The target is a gamma-glutamylcyclotransferase family protein from Planctomycetales: MKLFVYGTLKRGFSRATVLQGETYLGTARTQTRYRMFNCGNYPGLVEVPEGLSIEGELWEVRPECLERLDEIEGVEIGLYQRVKVLLKSPHDRVDAETYLYLQSIEGMPDCGVRWG

The starting binder is a nanobody, numbered sequentially rather than by an antibody scheme: EVQLVESGGGLVQPGGSLRLSCAASGFPVSKKLMAWFRQAPGKEREGVSGIYARADYIYYADSVKGRFTISSDNAKNTVYLQMNSLRPEDTAVYYCARARRVKNGRIHESDVDYWGKGTLVTVSS

The predicted pose of the binder on its target:
Amino acid sequence: MKLFVYGTLKRGFSRATVLQGETYLGTARTQTRYRMFNCGNYPGLVEVPEGLSIEGELWEVRPECLERLDEIEGVEIGLYQRVKVLLKSPHDRVDAETYLYLQSIEGMPDCGVRWG
Amino acid sequence: EVQLVESGGGLVQPGGSLRLSCAASGFPVSKKLMAWFRQAPGKEREGVSGIYARADYIYYADSVKGRFTISSDNAKNTVYLQMNSLRPEDTAVYYCARARRVKNGRIHESDVDYWGKGTLVTVSS
Repeated sequence: MKLFVYGTLKRGFSRATVLQGETYLGTARTQTRYRMFNCGNYPGLVEVPEGLSIEGELWEVRPECLERLDEIEGVEIGLYQRVKVLLKSPHDRVDAETYLYLQSIEGMPDCGVRWG
Repeated sequence: EVQLVESGGGLVQPGGSLRLSCAASGFPVSKKLMAWFRQAPGKEREGVSGIYARADYIYYADSVKGRFTISSDNAKNTVYLQMNSLRPEDTAVYYCARARRVKNGRIHESDVDYWGKGTLVTVSS
């Protein structure tokens, strides 16, 4: 399964080791349908009608890694939701998912297009 | 079998500090959404703070932000609430809870699976 990561899971960031052993596919950008906020020590991505093109990485991840990722992202408790992501050309036909932030971003700083 | 046992309540002067502990058994606290609620006399029970250590997620109610600190010790399977700069309005029975989810930026009582018996905190004035 292809996963778009934009925050602490990126190579060189605090949770990069979670993806160790998975396949890095390169950099990618979202369509202009997203915004990214600083939720503390990690970013949160939200979908909005007039957003930005968010920079990130594409990975091919195995089912067991995806289970760990869902746990770390708090999917069970409603912190993030794993959904299909709209990517910009040349990845616009890639069937990929990402983690969207489900809690309020009120009062959180906008991170622009790149974490870190 | 899930059990939540609170301790650390007592009588304290305004401006003082207390540390509450919630010893959990039957599940690892690091993999569940844990929370502190409180109920003052004659009032509804309200959420105070929550922690989901697996995702490094911490939440505080506005009324306690900057004064209270939630933490966990996974080796002891215990959740803590450090309460500083205590005020008379913090007087309440404090409950440890395990919840299923965060919804609309808060933890609702209807999403709590398990409650502790509570520990009384009295801030004298």

The site on the target combines helix residues E71, I72, E76 and I77, strand residues Y101 and Q103, and loop residues R15, N41, Y42, G74, G78, L79 and S104. All three of the binder's CDR loops reach it. Every structure and binding outcome here is computed, and nothing has been measured. Each design is built from the best so far, the incumbent, and compared with it.

## Design 1: CDR1 and CDR3

The substitutions are L33->S/V102->A. Binder L33 rests against target I77, while binder V102 hydrogen-bonds through its backbone to target I77 and Q103 and leans on Q103. This variant's predicted binding is far weaker than the incumbent's.

No reliable pose emerges. Both substitutions remove hydrophobic surface, which may leave this part of the site poorly covered, but their effects cannot be separated.

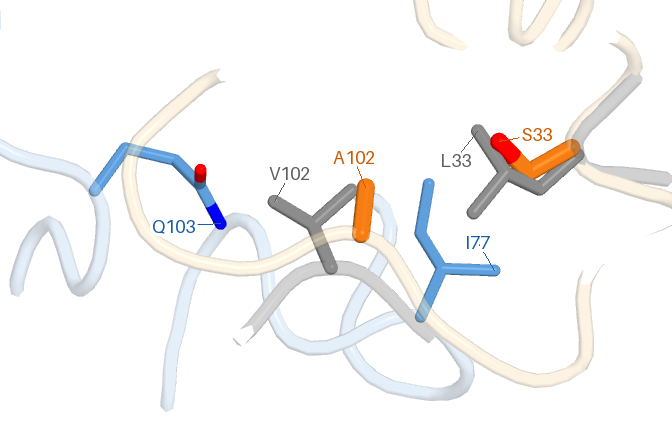
L33->S/V102->A near target I77 and Q103, with old side chains in gray, new ones in orange and target residues in blue. Only one of the repeated predictions is pictured each time, with dashes for its possible hydrogen bonds; the discussion ignores those that don't recur across predictions.

## Design 2: position 57

Y57->P replaces a CDR2 ring that lies against target L79. Against the target, the variant is predicted to perform worse than the incumbent.

The proline only grazes target Y42. Elsewhere, binder K32 loses its salt bridge to target E76, and binder R54 loses both its salt bridge and its packing with target E71. Proline restricts the backbone, so a shifted loop could explain these wider losses.

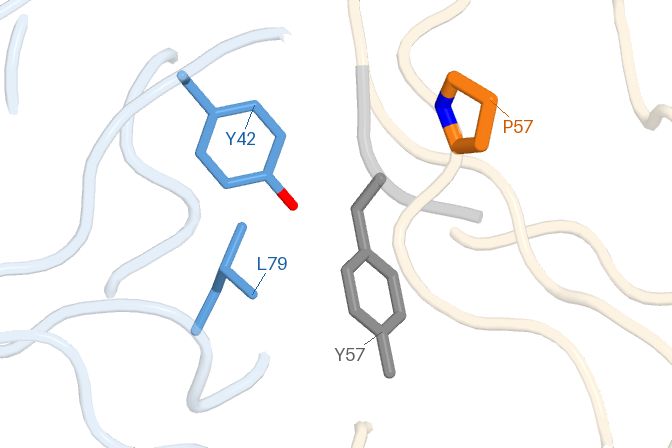
Y57->P with target Y42 and L79.

## Design 3: positions 52 and 56

Y52->I/D56->Y changes two CDR2 residues. Y52 hydrogen-bonds to the backbone of target E71 and covers G74 and I77, while D56 forms a salt bridge with target R15. The result is modelled as a far looser binder than the incumbent.

The complex cannot be placed with confidence. Isoleucine lacks tyrosine's hydroxyl and flat ring, and tyrosine lacks aspartate's charge, so either loss could be responsible.

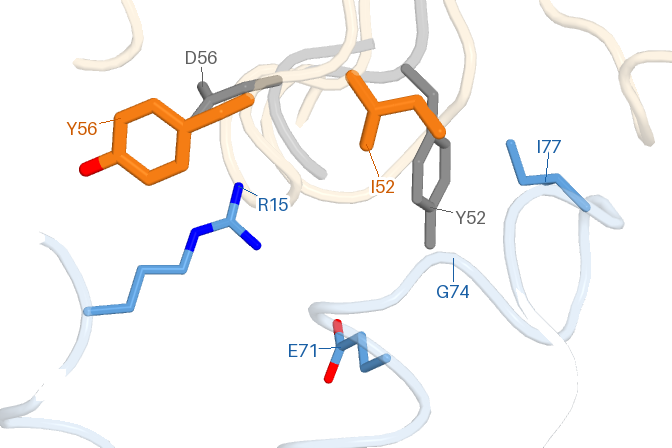
Y52->I/D56->Y with target R15, E71, G74 and I77.

## Design 4: positions 31 and 58

In K31->R/I58->S, the old lysine only brushes target E71, and the old isoleucine has no lasting contact with the target. Predicted binding is stronger than the incumbent's, and both substitutions are carried forward.

R31 now lies against target E71 and forms a salt bridge with it. S58 makes no lasting contact either, and binder D56 loses its bridge to target R15. Arginine's broad guanidinium group pairs well with a carboxylate, making it the likelier source of the gain, though the serine could act indirectly.

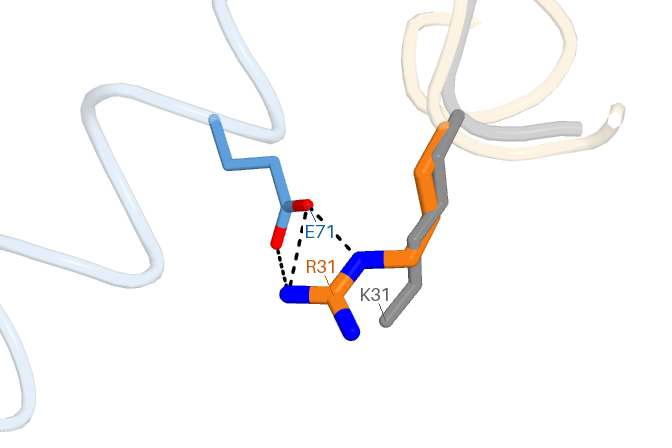
K31->R with target E71.

## Design 5: position 31

R31->Y replaces the arginine that touches and pairs with target E71. The variant is expected to perform worse against the target than the incumbent.

Tyrosine keeps the packing but cannot form the salt bridge. Contact alone seems insufficient here: the position appears to favor a positive charge that engages the glutamate.

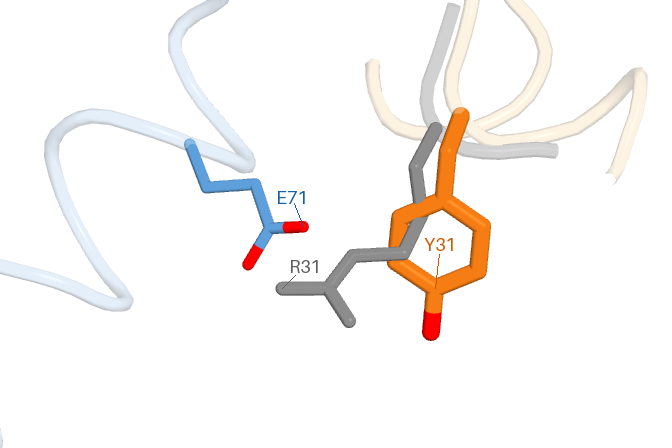
R31->Y with target E71.

## Design 6: positions 101 and 102

R101->Y/V102->R alters CDR3, where R101 rests on target I77 and V102 bonds through its backbone to target I77 and Q103. The resulting binder is predicted to be about as tight as the incumbent, which stays.

The new tyrosine spreads across target E76, I77 and G78. The new arginine keeps the backbone bonds and trades valine's packing against target Q103 for a side-chain hydrogen bond. Binder Y57 also reaches target I77. Extra contacts need not improve a design, and these two substitutions may offset each other.

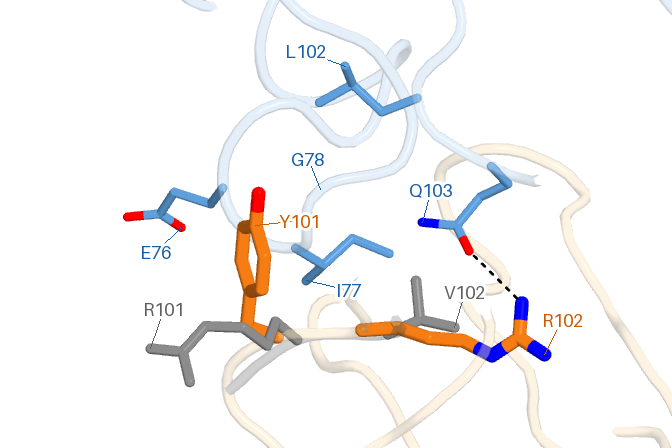
R101->Y/V102->R with target E76, I77, G78, L102 and Q103.

## Design 7: positions 102 and 103

V102->Y/K103->H replaces the valine bonded to target I77 and Q103, along with a lysine that only skims Q103. Computed binding is weaker than the incumbent's.

Y102 keeps valine's contacts, H103 is as peripheral as the lysine, and binder Y57 gains contact with target Y42. These contacts do not explain the decline.

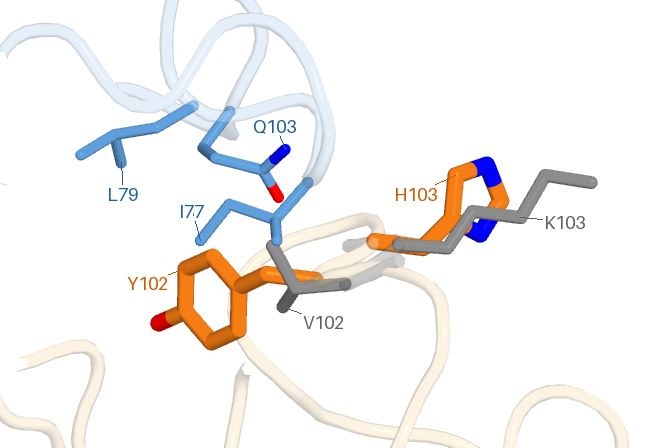
V102->Y/K103->H with target I77, L79 and Q103.

## Design 8: positions 55 and 57

The substitutions are A55->D/Y57->F. In the incumbent, the backbone of A55 hydrogen-bonds to target R15, and Y57 lies against target L79. The variant is predicted to perform far worse than the incumbent.

No dependable pose is found. Phenylalanine removes only a hydroxyl, whereas aspartate adds both size and charge. That makes the aspartate the likelier cause, although this pair cannot establish it.

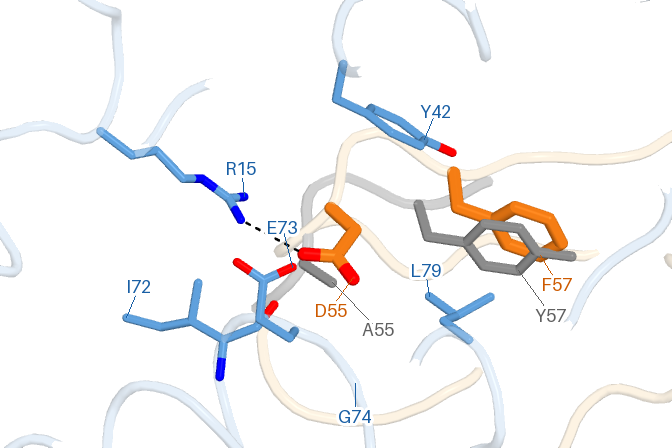
A55->D/Y57->F with target R15, Y42, I72, E73, G74 and L79.

## Design 9: positions 55 and 103

A55->D/K103->R again replaces the alanine bonded to target R15, now together with the lysine at the edge of target Q103. The product is modelled as a far looser binder than the incumbent.

The pose is again uncertain, and A55->D is the shared substitution. Aspartate might seem a natural partner for target R15, but target I72 and E73 are also close. Crowding, charge repulsion or the cost of shedding water could outweigh that attraction.

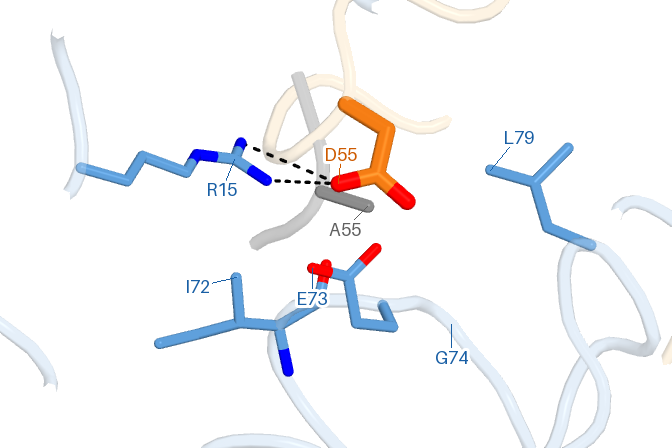
A55->D with target R15, I72, E73, G74 and L79.

## Design 10: position 56

D56->N alters an aspartate that now only lightly contacts target R15, N41 and Y42. Predicted binding is weaker than the incumbent's.

Asparagine retains just a glancing contact with target Y42. Because the two side chains are nearly the same shape, charge is the likely difference. Attraction to target R15 may help even without a steady salt bridge.

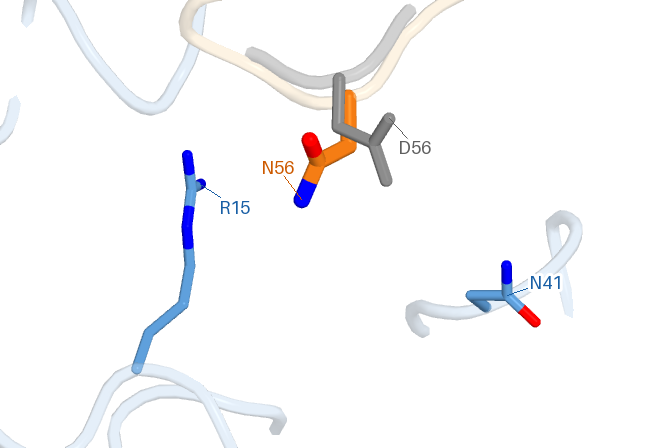
D56->N with target R15 and N41.

## Design 11: position 102

V102->Y now comes alone, replacing the valine that bonds to target I77 and Q103 and leans on Q103. The variant is computed to perform worse than the incumbent.

The contacts are unchanged and offer no explanation, but this substitution could account for the decline in design 7. Size alone is an unconvincing reason, since arginine was tolerated in design 6, albeit with a second substitution. A rigid ring may fit less easily than a compact or flexible side chain.

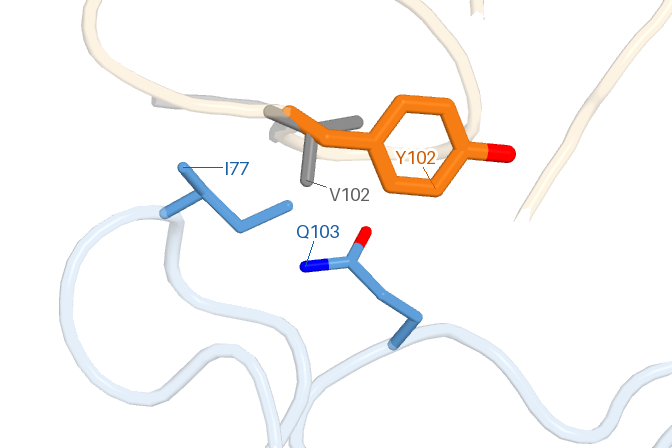
V102->Y with target I77 and Q103.

## Design 12: position 28

P28->T changes a CDR1 proline with no persistent target contact. The resulting binder is expected to be about as tight as the incumbent, which is retained.

Threonine also stays clear of the target, and the loop apparently does not depend on proline's rigidity here.

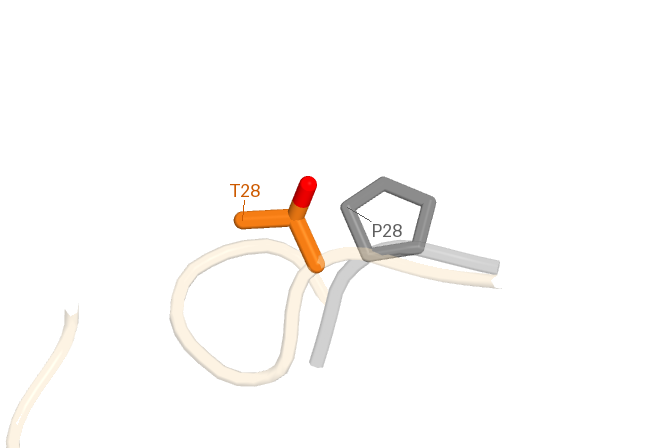
P28->T, with no target residue close enough to be drawn.

## Design 13: positions 103 and 105

In K103->R/G105->A, the old lysine skims target Q103 and the glycine hydrogen-bonds to it through the backbone. Predicted binding is on par with the incumbent's, so neither substitution is kept.

Arginine remains peripheral and alanine preserves the bond, which needs no particular side chain. Tolerance of K103->R here further implicates A55->D in design 9.

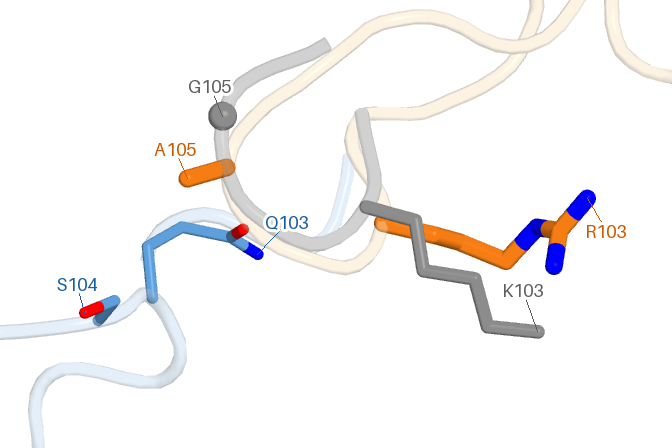
K103->R/G105->A with target Q103 and S104.

## Design 14: position 33

L33->P replaces the leucine resting against target I77. The variant is predicted to perform far worse than the incumbent.

No trustworthy pose remains. Proline shortens the hydrophobic side chain and may also distort the backbone. Together with the serine in design 1, this suggests that target I77 needs a substantial nonpolar partner here.

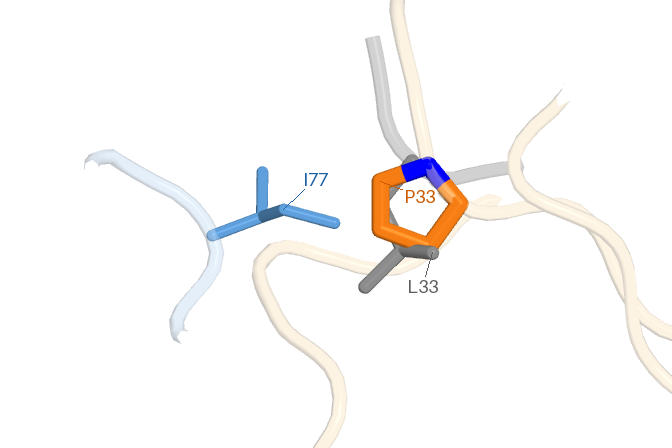
L33->P with target I77.

## Design 15: positions 52 and 102

Y52->F/V102->L makes two conservative changes. Y52 bonds to the backbone of target E71 and covers G74 and I77, while V102 bonds to target I77 and Q103. The result is modelled as a looser binder than the incumbent.

F52 keeps the packing but has no hydroxyl for the hydrogen bond. L102 contacts target I77, L79 and Q103 and keeps the backbone bond to I77, but loses the one to Q103. Added hydrophobic contact apparently does not repay the lost bonds, though neither substitution is isolated.

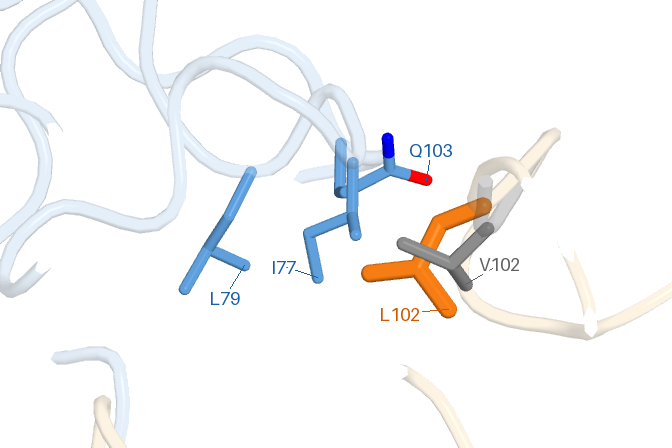
V102->L with target I77, L79 and Q103.

## Design 16: position 54

R54->L replaces an arginine that lies against target E71 and I72 and forms a salt bridge with E71. Predicted binding is stronger than the incumbent's, and this design takes its place.

Leucine keeps the packing and gains a backbone hydrogen bond to target R15. The improvement comes despite the lost bridge and a close approach of like charges, binder R31 and target R68. With R31 already available to pair with target E71, a nonpolar side chain may better suit the surface beside I72.

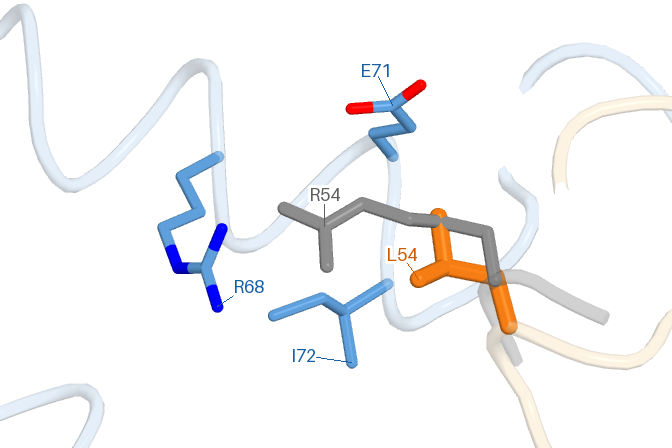
R54->L with target R68, E71 and I72.

## Design 17: positions 103 and 105

K103->I/G105->N replaces the lysine grazing target Q103 and the glycine whose backbone bonds to it. The variant is predicted to perform better than the incumbent, and both substitutions are kept.

I103 remains marginal and N105 preserves the backbone bond, so local contacts do not explain the gain. Binder R31 is no longer close to target R68, which may relieve repulsion, but neither substitution can be credited alone.

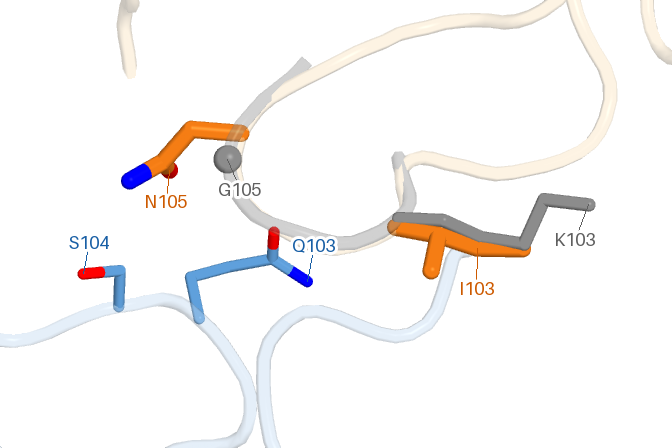
K103->I/G105->N with target Q103 and S104.

## The resulting binder

Design 17 is the best overall, with a confidently modelled interface and far stronger predicted binding than the start. It carries K31->R/R54->L/I58->S/K103->I/G105->N: EVQLVESGGGLVQPGGSLRLSCAASGFPVSRKLMAWFRQAPGKEREGVSGIYALADYSYYADSVKGRFTISSDNAKNTVYLQMNSLRPEDTAVYYCARARRVINNRIHESDVDYWGKGTLVTVSS

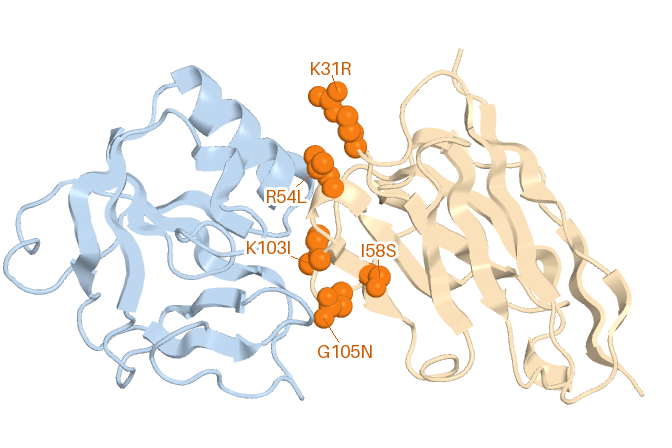
The final complex, with the target in pale blue, the binder in pale orange and side chains that differ from the start as orange spheres.

## What this target wants

The predictions favor a hydrophobic center around target I77, covered by binder L33, Y52 and R101, with the ring of Y57 against target L79 and Q103. Target E71 is best served by an arginine at binder position 31 and a tyrosine at 52, whose hydroxyl reaches its backbone. Leucine is preferred to arginine at 54, beside target I72. Position 55 appears to need a small, uncharged residue, and 56 favors aspartate, which finally hydrogen-bonds to target N41 and rests against Y42.

CDR3 holds on largely through its backbone, with V102 bonding to target I77 and Q103, and N104 and N105 to Q103. Valine remains the favored choice at 102, while binder positions 28, 103 and 105 allow some variety. The predictions argue against proline at 33 or 57, tyrosine at 31 or 102 and asparagine at 56. On the evidence of paired substitutions, they also discourage aspartate at 55, serine at 33 and removing the hydroxyl at 52.